Nanobody design against a Gp49-like protein

The target is the phage-derived Gp49-like protein from Bacteroidota.

Target sequence: MNESSDVRKVIIFGEHFWEFYNAQTPKIKERINWTIKLIKTVERVPTKYLKNITGTTLYEMRMISGTNIYRIFCFFDKGKLVVVLNGFQKKSQKTPKNEIKLAEKLQKQYYDEQN

Starting nanobody, numbered sequentially along the chain: QVQLQESGGGLVQAGGSLRLSCAASGNISNIVYMGWYRQAPGKERELVASITSRGRTNYADSVKGRFTISRDNAKNTVYLQMNSLKPEDTAVYYCAAIEARRYSRNTYELPITTYWGQGTQVTVSS

Predicted starting complex, target first:
Amino acid sequence: MNESSDVRKVIIFGEHFWEFYNAQTPKIKERINWTIKLIKTVERVPTKYLKNITGTTLYEMRMISGTNIYRIFCFFDKGKLVVVLNGFQKKSQKTPKNEIKLAEKLQKQYYDEQN
Amino acid sequence: QVQLQESGGGLVQAGGSLRLSCAASGNISNIVYMGWYRQAPGKERELVASITSRGRTNYADSVKGRFTISRDNAKNTVYLQMNSLKPEDTAVYYCAAIEARRYSRNTYELPITTYWGQGTQVTVSS
Repeated sequence: MNESSDVRKVIIFGEHFWEFYNAQTPKIKERINWTIKLIKTVERVPTKYLKNITGTTLYEMRMISGTNIYRIFCFFDKGKLVVVLNGFQKKSQKTPKNEIKLAEKLQKQYYDEQN
Repeated sequence: QVQLQESGGGLVQAGGSLRLSCAASGNISNIVYMGWYRQAPGKERELVASITSRGRTNYADSVKGRFTISRDNAKNTVYLQMNSLKPEDTAVYYCAAIEARRYSRNTYELPITTYWGQGTQVTVSS
């Protein structure tokens, strides 16, 4: 039996998330950790924290600290396994197209390597 | 356990260069990231440069073009070459390594373990 409250497992694929995570302040790391715990323990995660990217199988974890906006891209493998791919801070009004492309590339690499 | 030993700090005049070394020992097979951080008096510790096990590098904006991180896998040692040093680079420099438990091929579990060196002082005089 996993922890009595866990409904999902969260794993990290590759190295891009580590680069992002380790560059963050302790406050932001705590926010990321809290959001991950929410995903692990809450059956229905509010869209405030986790939302599908329309037209894709990708999801974004959503975090705000003051005026700073953070996004972490992930996807679900077989329902209960969440695979984290990359993260970034939004520094402008535009969503970085290169981060979405990176997430899609990483997702494909994940499936290619797990098979 | 992982041990990190920094060396190479010191006093240098502005415009000069230093090369920091961080030798890793112990059970290092699960290290996925190494980096240099610095802490000036009265400030929080900040990332300066990092390198992943596959060789991906990242730099703070304040040091881009002046600092270079590299790794010698045979020696399990990470280097920070610091050129064109400025007084504002004065700080204690810390090596860090991130250990993550492998879940499967190129995937890792949370939580992680962070190891820190003891720090090495870099002082840049005008």

Every structure and binding outcome here comes from computation, not from experimental measurement.

1. The first design makes the replacement I98L in the binder's CDR3, where the isoleucine rests against target N22. Introduced into the binder, I98L gives a predicted affinity that is conserved. The leucine touches target W18 instead, so one modest contact seems to substitute for another. The starting nanobody remains the current lead.

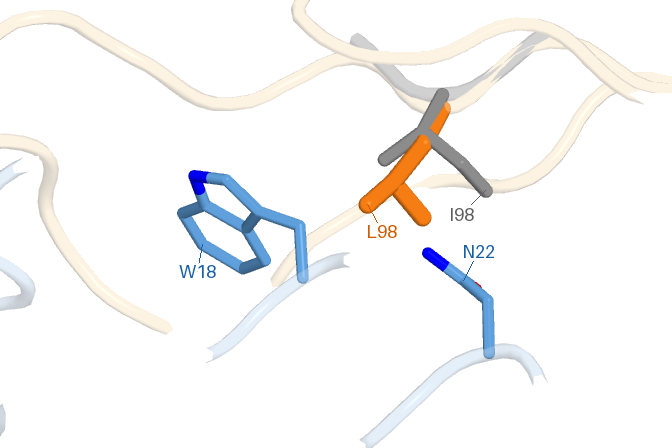
I98L beside target W18 and N22, with the old side chain gray, the new one orange and target residues blue. Throughout, dashed lines are the polar contacts of just the one model drawn; the description keeps to bonds found in a majority of the models.

2. R56N replaces a CDR2 arginine that hydrogen-bonds to target H16 and forms a salt bridge with target E19. In comparison to the current lead, this binder shows no appreciable change in predicted affinity. The asparagine only grazes target E15, while binder Y37 and W116 gain contacts with target A23 and N22, respectively. These may offset the lost salt bridge. R56 stays.

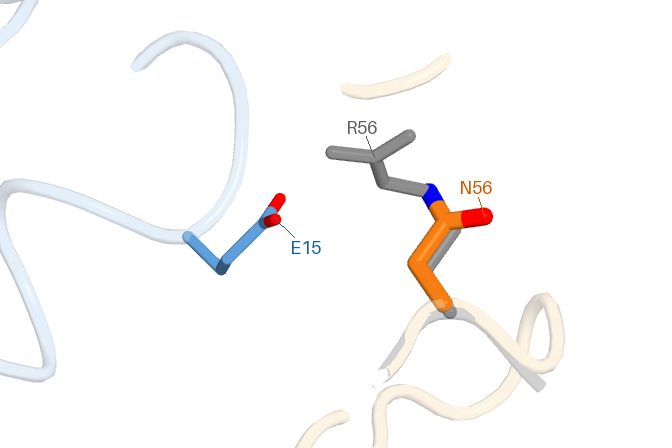
R56N near target E15, with the old binder laid onto the new pose.

3. N106I and E109A come together in CDR3. Binder N106 touches target F13 and makes a backbone hydrogen bond with target G14, while binder E109 forms a salt bridge with target K9. Checked in silico, the pair looks like a downgrade. The isoleucine keeps the old contacts and reaches target E113, but the alanine has no lasting partner and the pose shifts. Either replacement could be responsible, and neither is kept.

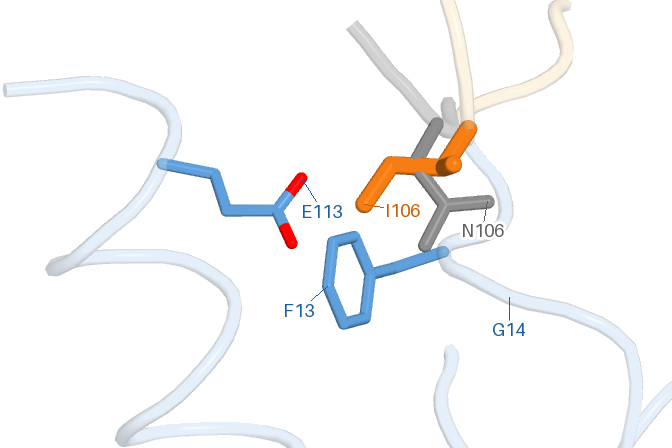
N106I with target F13, G14 and E113.

4. N106H changes only the asparagine beside target F13 and G14. This variant is predicted to bind worse and is dropped. The histidine preserves both contacts and even adds a hydrogen bond to target E113, so the contacts do not explain the loss. An extra hydrogen bond is no guarantee of improvement.

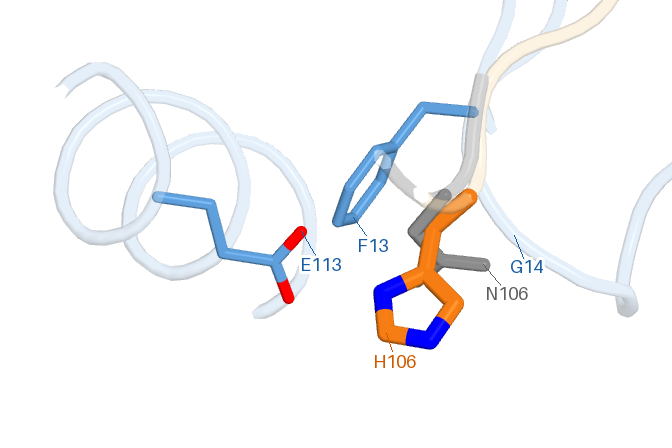
N106H with target F13, G14 and E113.

5. N58S shortens a CDR2 residue that only brushes target E19. Introduced into the binder, it leaves the computed affinity about the same. The serine makes no persistent contact, which suggests that the asparagine contributes little. The current lead stands.

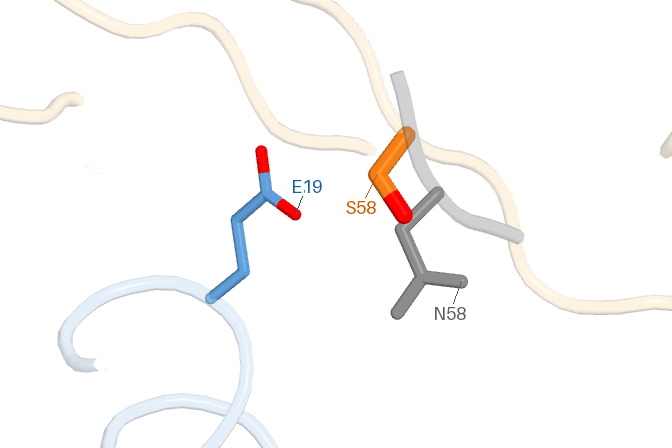
N58S near target E19.

6. R54K and N58D both alter CDR2. Binder R54 lies against target E15 and bonds to it through its own backbone, while binder N58 sits near target E19. In comparison to the current lead, this design shows a loss of predicted affinity and is set aside. The lysine still touches E15 but lacks the hydrogen bond, and the aspartate puts a negative charge next to E19. Repulsion is a plausible cause, though the two replacements are not separated.

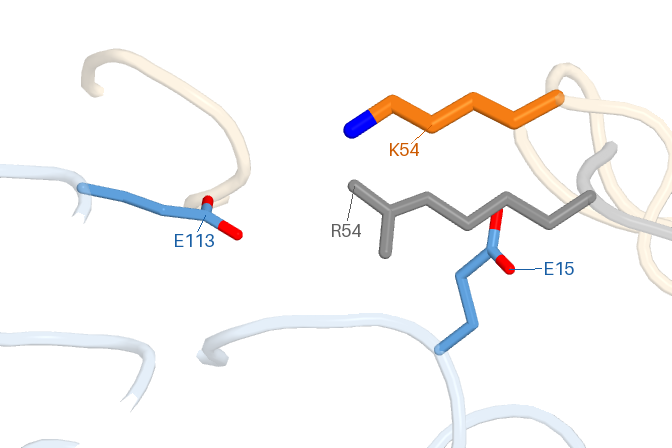
R54K with target E15 and E113.

7. S104N enlarges a CDR3 serine that hydrogen-bonds to target Q114. Checked in silico, it looks like a wash. The asparagine bonds to the same partner, so either small polar side chain appears to serve. S104 stays.

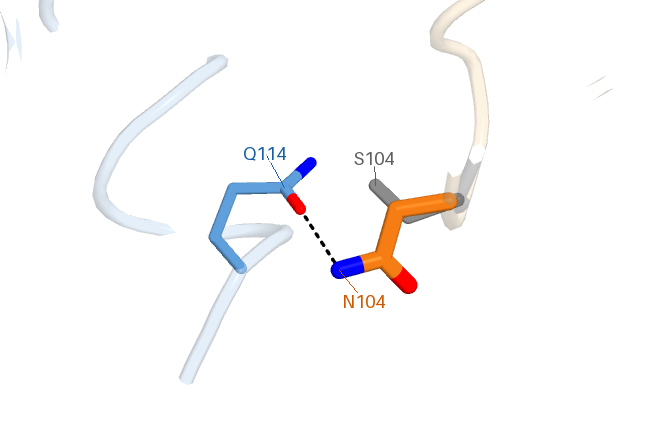
S104N beside target Q114.

8. R54S in CDR2 is paired with Y103L in CDR3. The arginine contacts target E15, and the tyrosine spreads across target K9, I11 and L81. The variant is expected to bind worse and is dropped. The serine hydrogen-bonds to E15, but the leucine reaches only I11, and binder T107 loses touch with target F13 and Y110. Looser CDR3 packing may be the cost, but neither replacement can be blamed alone.

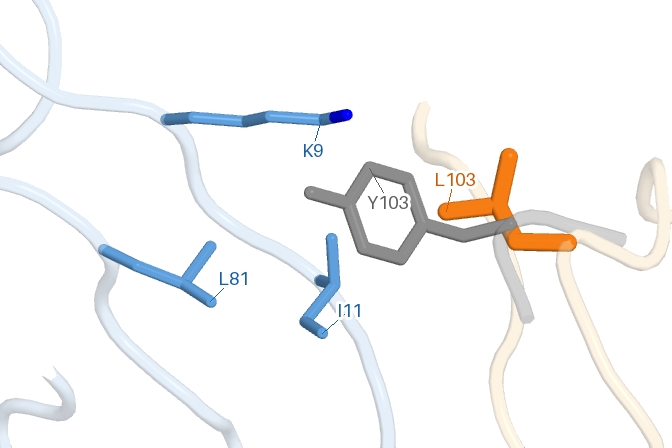
Y103L with target K9, I11 and L81.

9. Y108L replaces a CDR3 tyrosine that leans on target W18 and shares a backbone hydrogen bond with target I12. Introduced into the binder, it gives a modelled affinity that is conserved. The leucine keeps both interactions. Binder V32 leaves W18, but gains elsewhere, including a backbone bond between binder L110 and target V10, may compensate. Y108 stays.

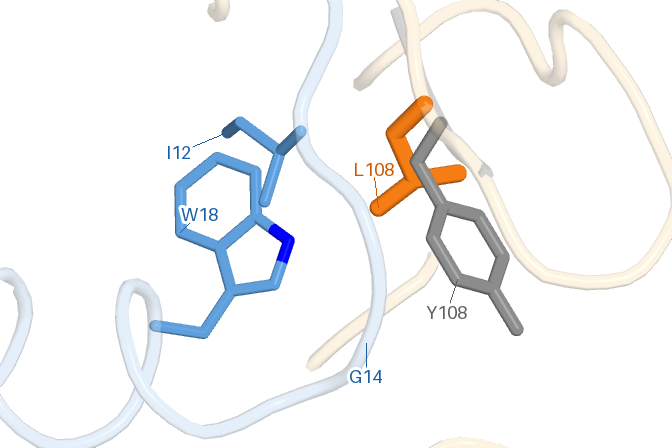
Y108L with target I12, G14 and W18.

10. Y33F in CDR1 accompanies T52Y in CDR2. Binder Y33 touches target N22, and binder T52 hydrogen-bonds to target E15. In comparison to the current lead, predicted affinity is essentially unchanged. The phenylalanine still meets N22, while the new tyrosine covers target E15, W18 and E19 and bonds to the E19 backbone. Its wider reach may merely repay the lost bond to E15. Neither replacement is carried forward.

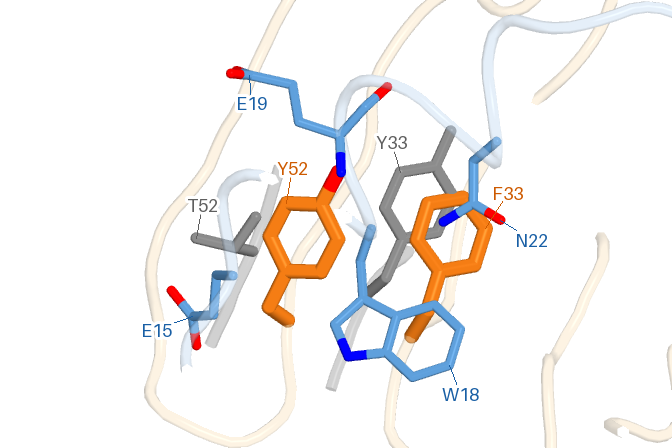
T52Y and Y33F with target E15, W18, E19 and N22.

11. Y103R puts a positive charge in place of the CDR3 tyrosine lying over target K9, I11 and L81. Checked in silico, it looks like an upgrade and becomes the current lead. The arginine retains I11 but sits near the like-charged K9, so its own contacts do not explain the gain. The pose shifts, however: binder R54 forms a salt bridge with target E15, and binder R45 and I98 reach target P26 and Y21, respectively. The benefit probably comes from this reseating.

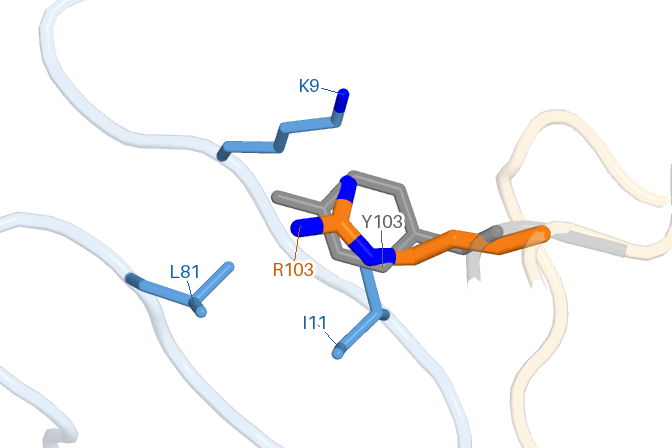
Y103R with target K9, I11 and L81.

12. Y108L returns, now alongside R103. Here the tyrosine contacts both target I12 and W18, besides its backbone bond to I12. The variant is predicted to bind far worse and is dropped. The leucine holds the backbone bond and W18 but no longer nestles against I12. The binder's R45 contact and R54 salt bridge, both gained in design 11, also vanish. The shifted pose seems to depend on the aromatic ring in a way the starting pose does not.

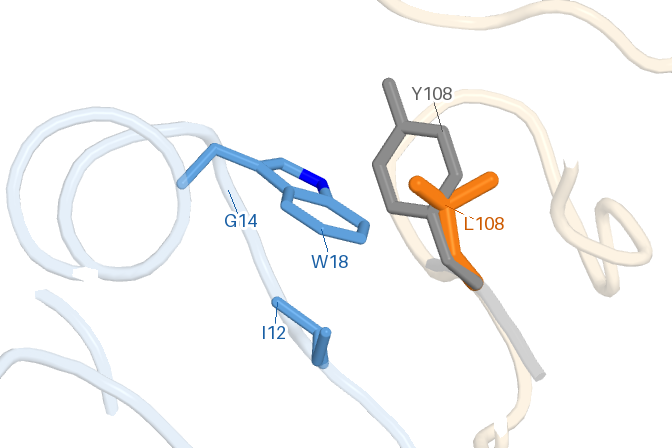
Y108L in the R103 background, with target I12, G14 and W18.

13. Y33A removes the CDR1 ring that rests on target N22. Introduced into the binder, it improves the predicted affinity, and the current lead now carries Y33A and Y103R. The alanine still touches N22, which also gains a hydrogen bond from the backbone of binder M34 and a contact with binder S50. Binder Y37 bonds to the backbone of target Q24. Removing bulk likely lets neighboring residues settle against this end of the target helix.

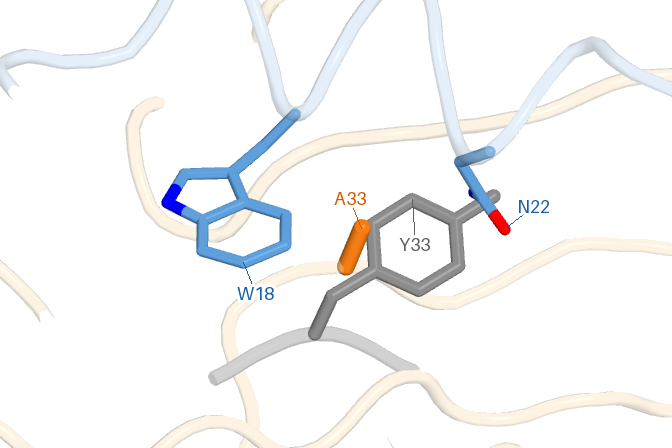
Y33A with target W18 and N22.

14. A100M and N106Y enlarge two CDR3 residues. The alanine touches target W18, and the asparagine contacts target F13 and G14 and now hydrogen-bonds to target E113. In comparison to the current lead, this binder loses predicted affinity and is not kept. The methionine additionally reaches target I12, but the tyrosine touches E113 without bonding to it, and binder Y37, S50 and R56 each lose an interaction. The added bulk may unseat the binder, though each replacement's share is unknown.

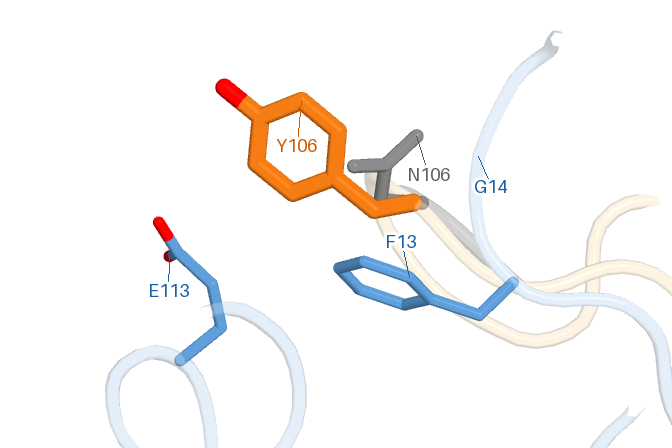
N106Y with target F13, G14 and E113.

15. R103M removes the charge from the CDR3 residue that touches target I11 near K9. Checked in silico, it comes out about even, and R103 stays. The methionine lies against both residues, but binder E109 loses its salt bridge with K9. Relief of repulsion may balance that loss, and a positive charge at 103 appears unnecessary.

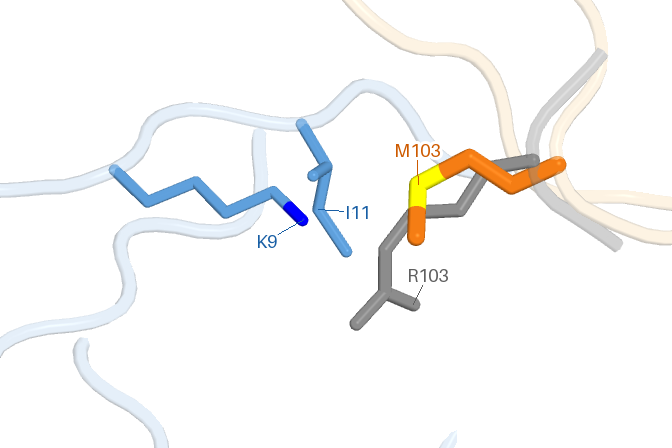
R103M with target K9 and I11.

16. A100L enlarges only the CDR3 alanine facing target W18. This variant is computed to bind worse and is dropped. The leucine touches target I12 as well as W18, yet binder A33, M34 and S50 all lose their hold on target N22. The added hydrophobic contact apparently fails to pay for this, with no new partner for N22.

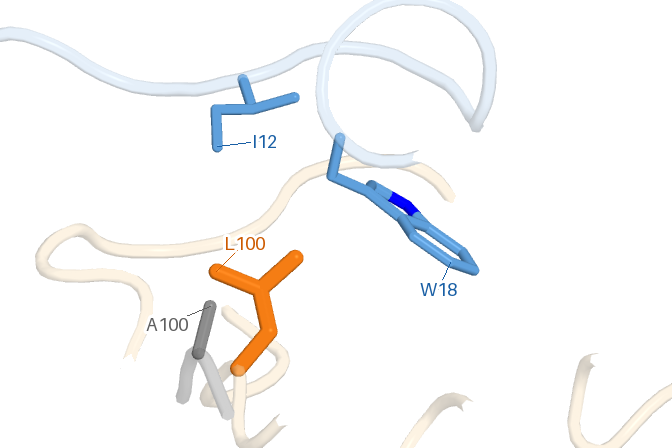
A100L with target I12 and W18.

17. I98T puts a smaller, polar side chain in CDR3, where the isoleucine now touches target W18, Y21, N22 and K29. Introduced into the binder, it leaves the expected affinity about the same. The threonine keeps W18 and Y21 and hydrogen-bonds to N22, while binder M34 loses its bond to that residue. This looks like an even exchange, and the current lead is unchanged.

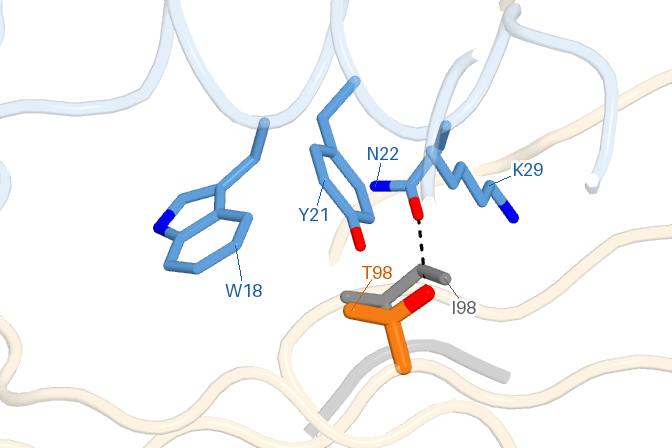
I98T with target W18, Y21, N22 and K29.

18. I98T and A100L are now combined, replacing the isoleucine among target W18, Y21, N22 and K29 and the alanine on W18. In comparison to the current lead, the binder carrying both shows a gain in predicted affinity, and both are kept. The leucine covers W18, which binder A33 now also touches. Binder A33, M34 and S50 again let go of N22, but this time the threonine hydrogen-bonds to it. Plausibly, the smaller residue at 98 accommodates the leucine and supplies the polar partner missing in design 16.

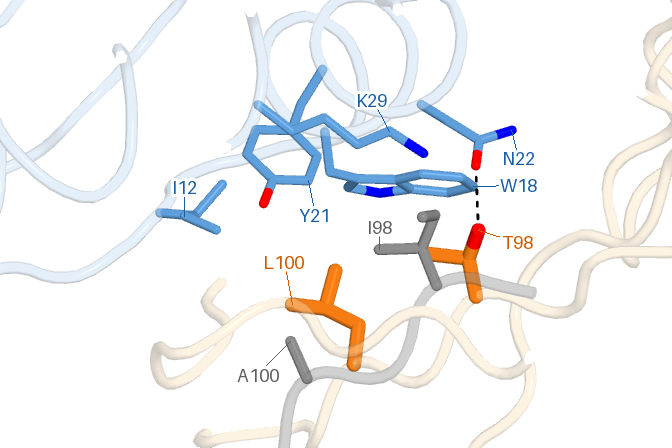
I98T and A100L with target I12, W18, Y21, N22 and K29.

Design 18 is the best overall, carrying Y33A, I98T, A100L and Y103R. It is predicted to bind far better than the starting nanobody, and its interface is modelled with confidence.

Final sequence: QVQLQESGGGLVQAGGSLRLSCAASGNISNIVAMGWYRQAPGKERELVASITSRGRTNYADSVKGRFTISRDNAKNTVYLQMNSLKPEDTAVYYCAATELRRRSRNTYELPITTYWGQGTQVTVSS

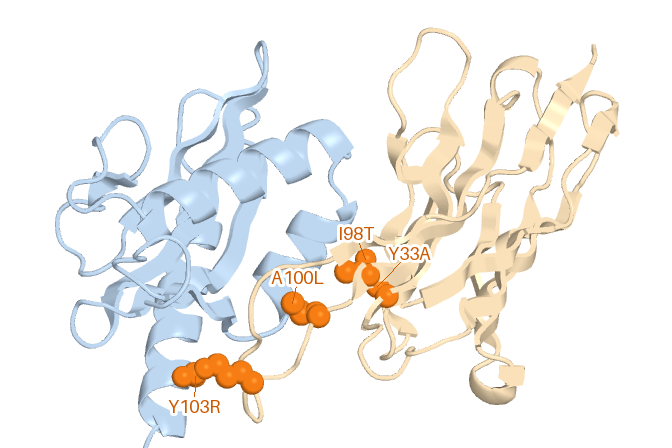
The final complex, with the target pale blue, the binder pale orange and side chains that differ from the start as orange spheres.

The predictions favor a binder that surrounds target W18 and the neighboring strand with nonpolar surface. Binder V32, A33, T52, L100, Y108 and I112 gather around W18, while binder T107 and L110 cover target V10 through F13. Backbone hydrogen bonds join binder N106 and Y108 to target G14 and I12. At the target helix end, the favored arrangement is a small residue at binder 33, a threonine at 98 to bond with target N22, and framework Y37 bonding to target N22 and K29. Leucine at 100 helps only together with that threonine.

At binder 103, the predictions favor a long, flexible side chain, with arginine and methionine performing alike. They favor keeping asparagine at 106 and, once R103 is present, tyrosine at 108. The salt bridges from binder R56 and E109 to target E19 and K9 seem less critical, since each disappears in one design without a net penalty. The changes to avoid are bulkier residues at 106, leucine at 108 in the shifted pose, added bulk at 100 without the change at 98 and, more tentatively, a negative charge at 58 beside target E19.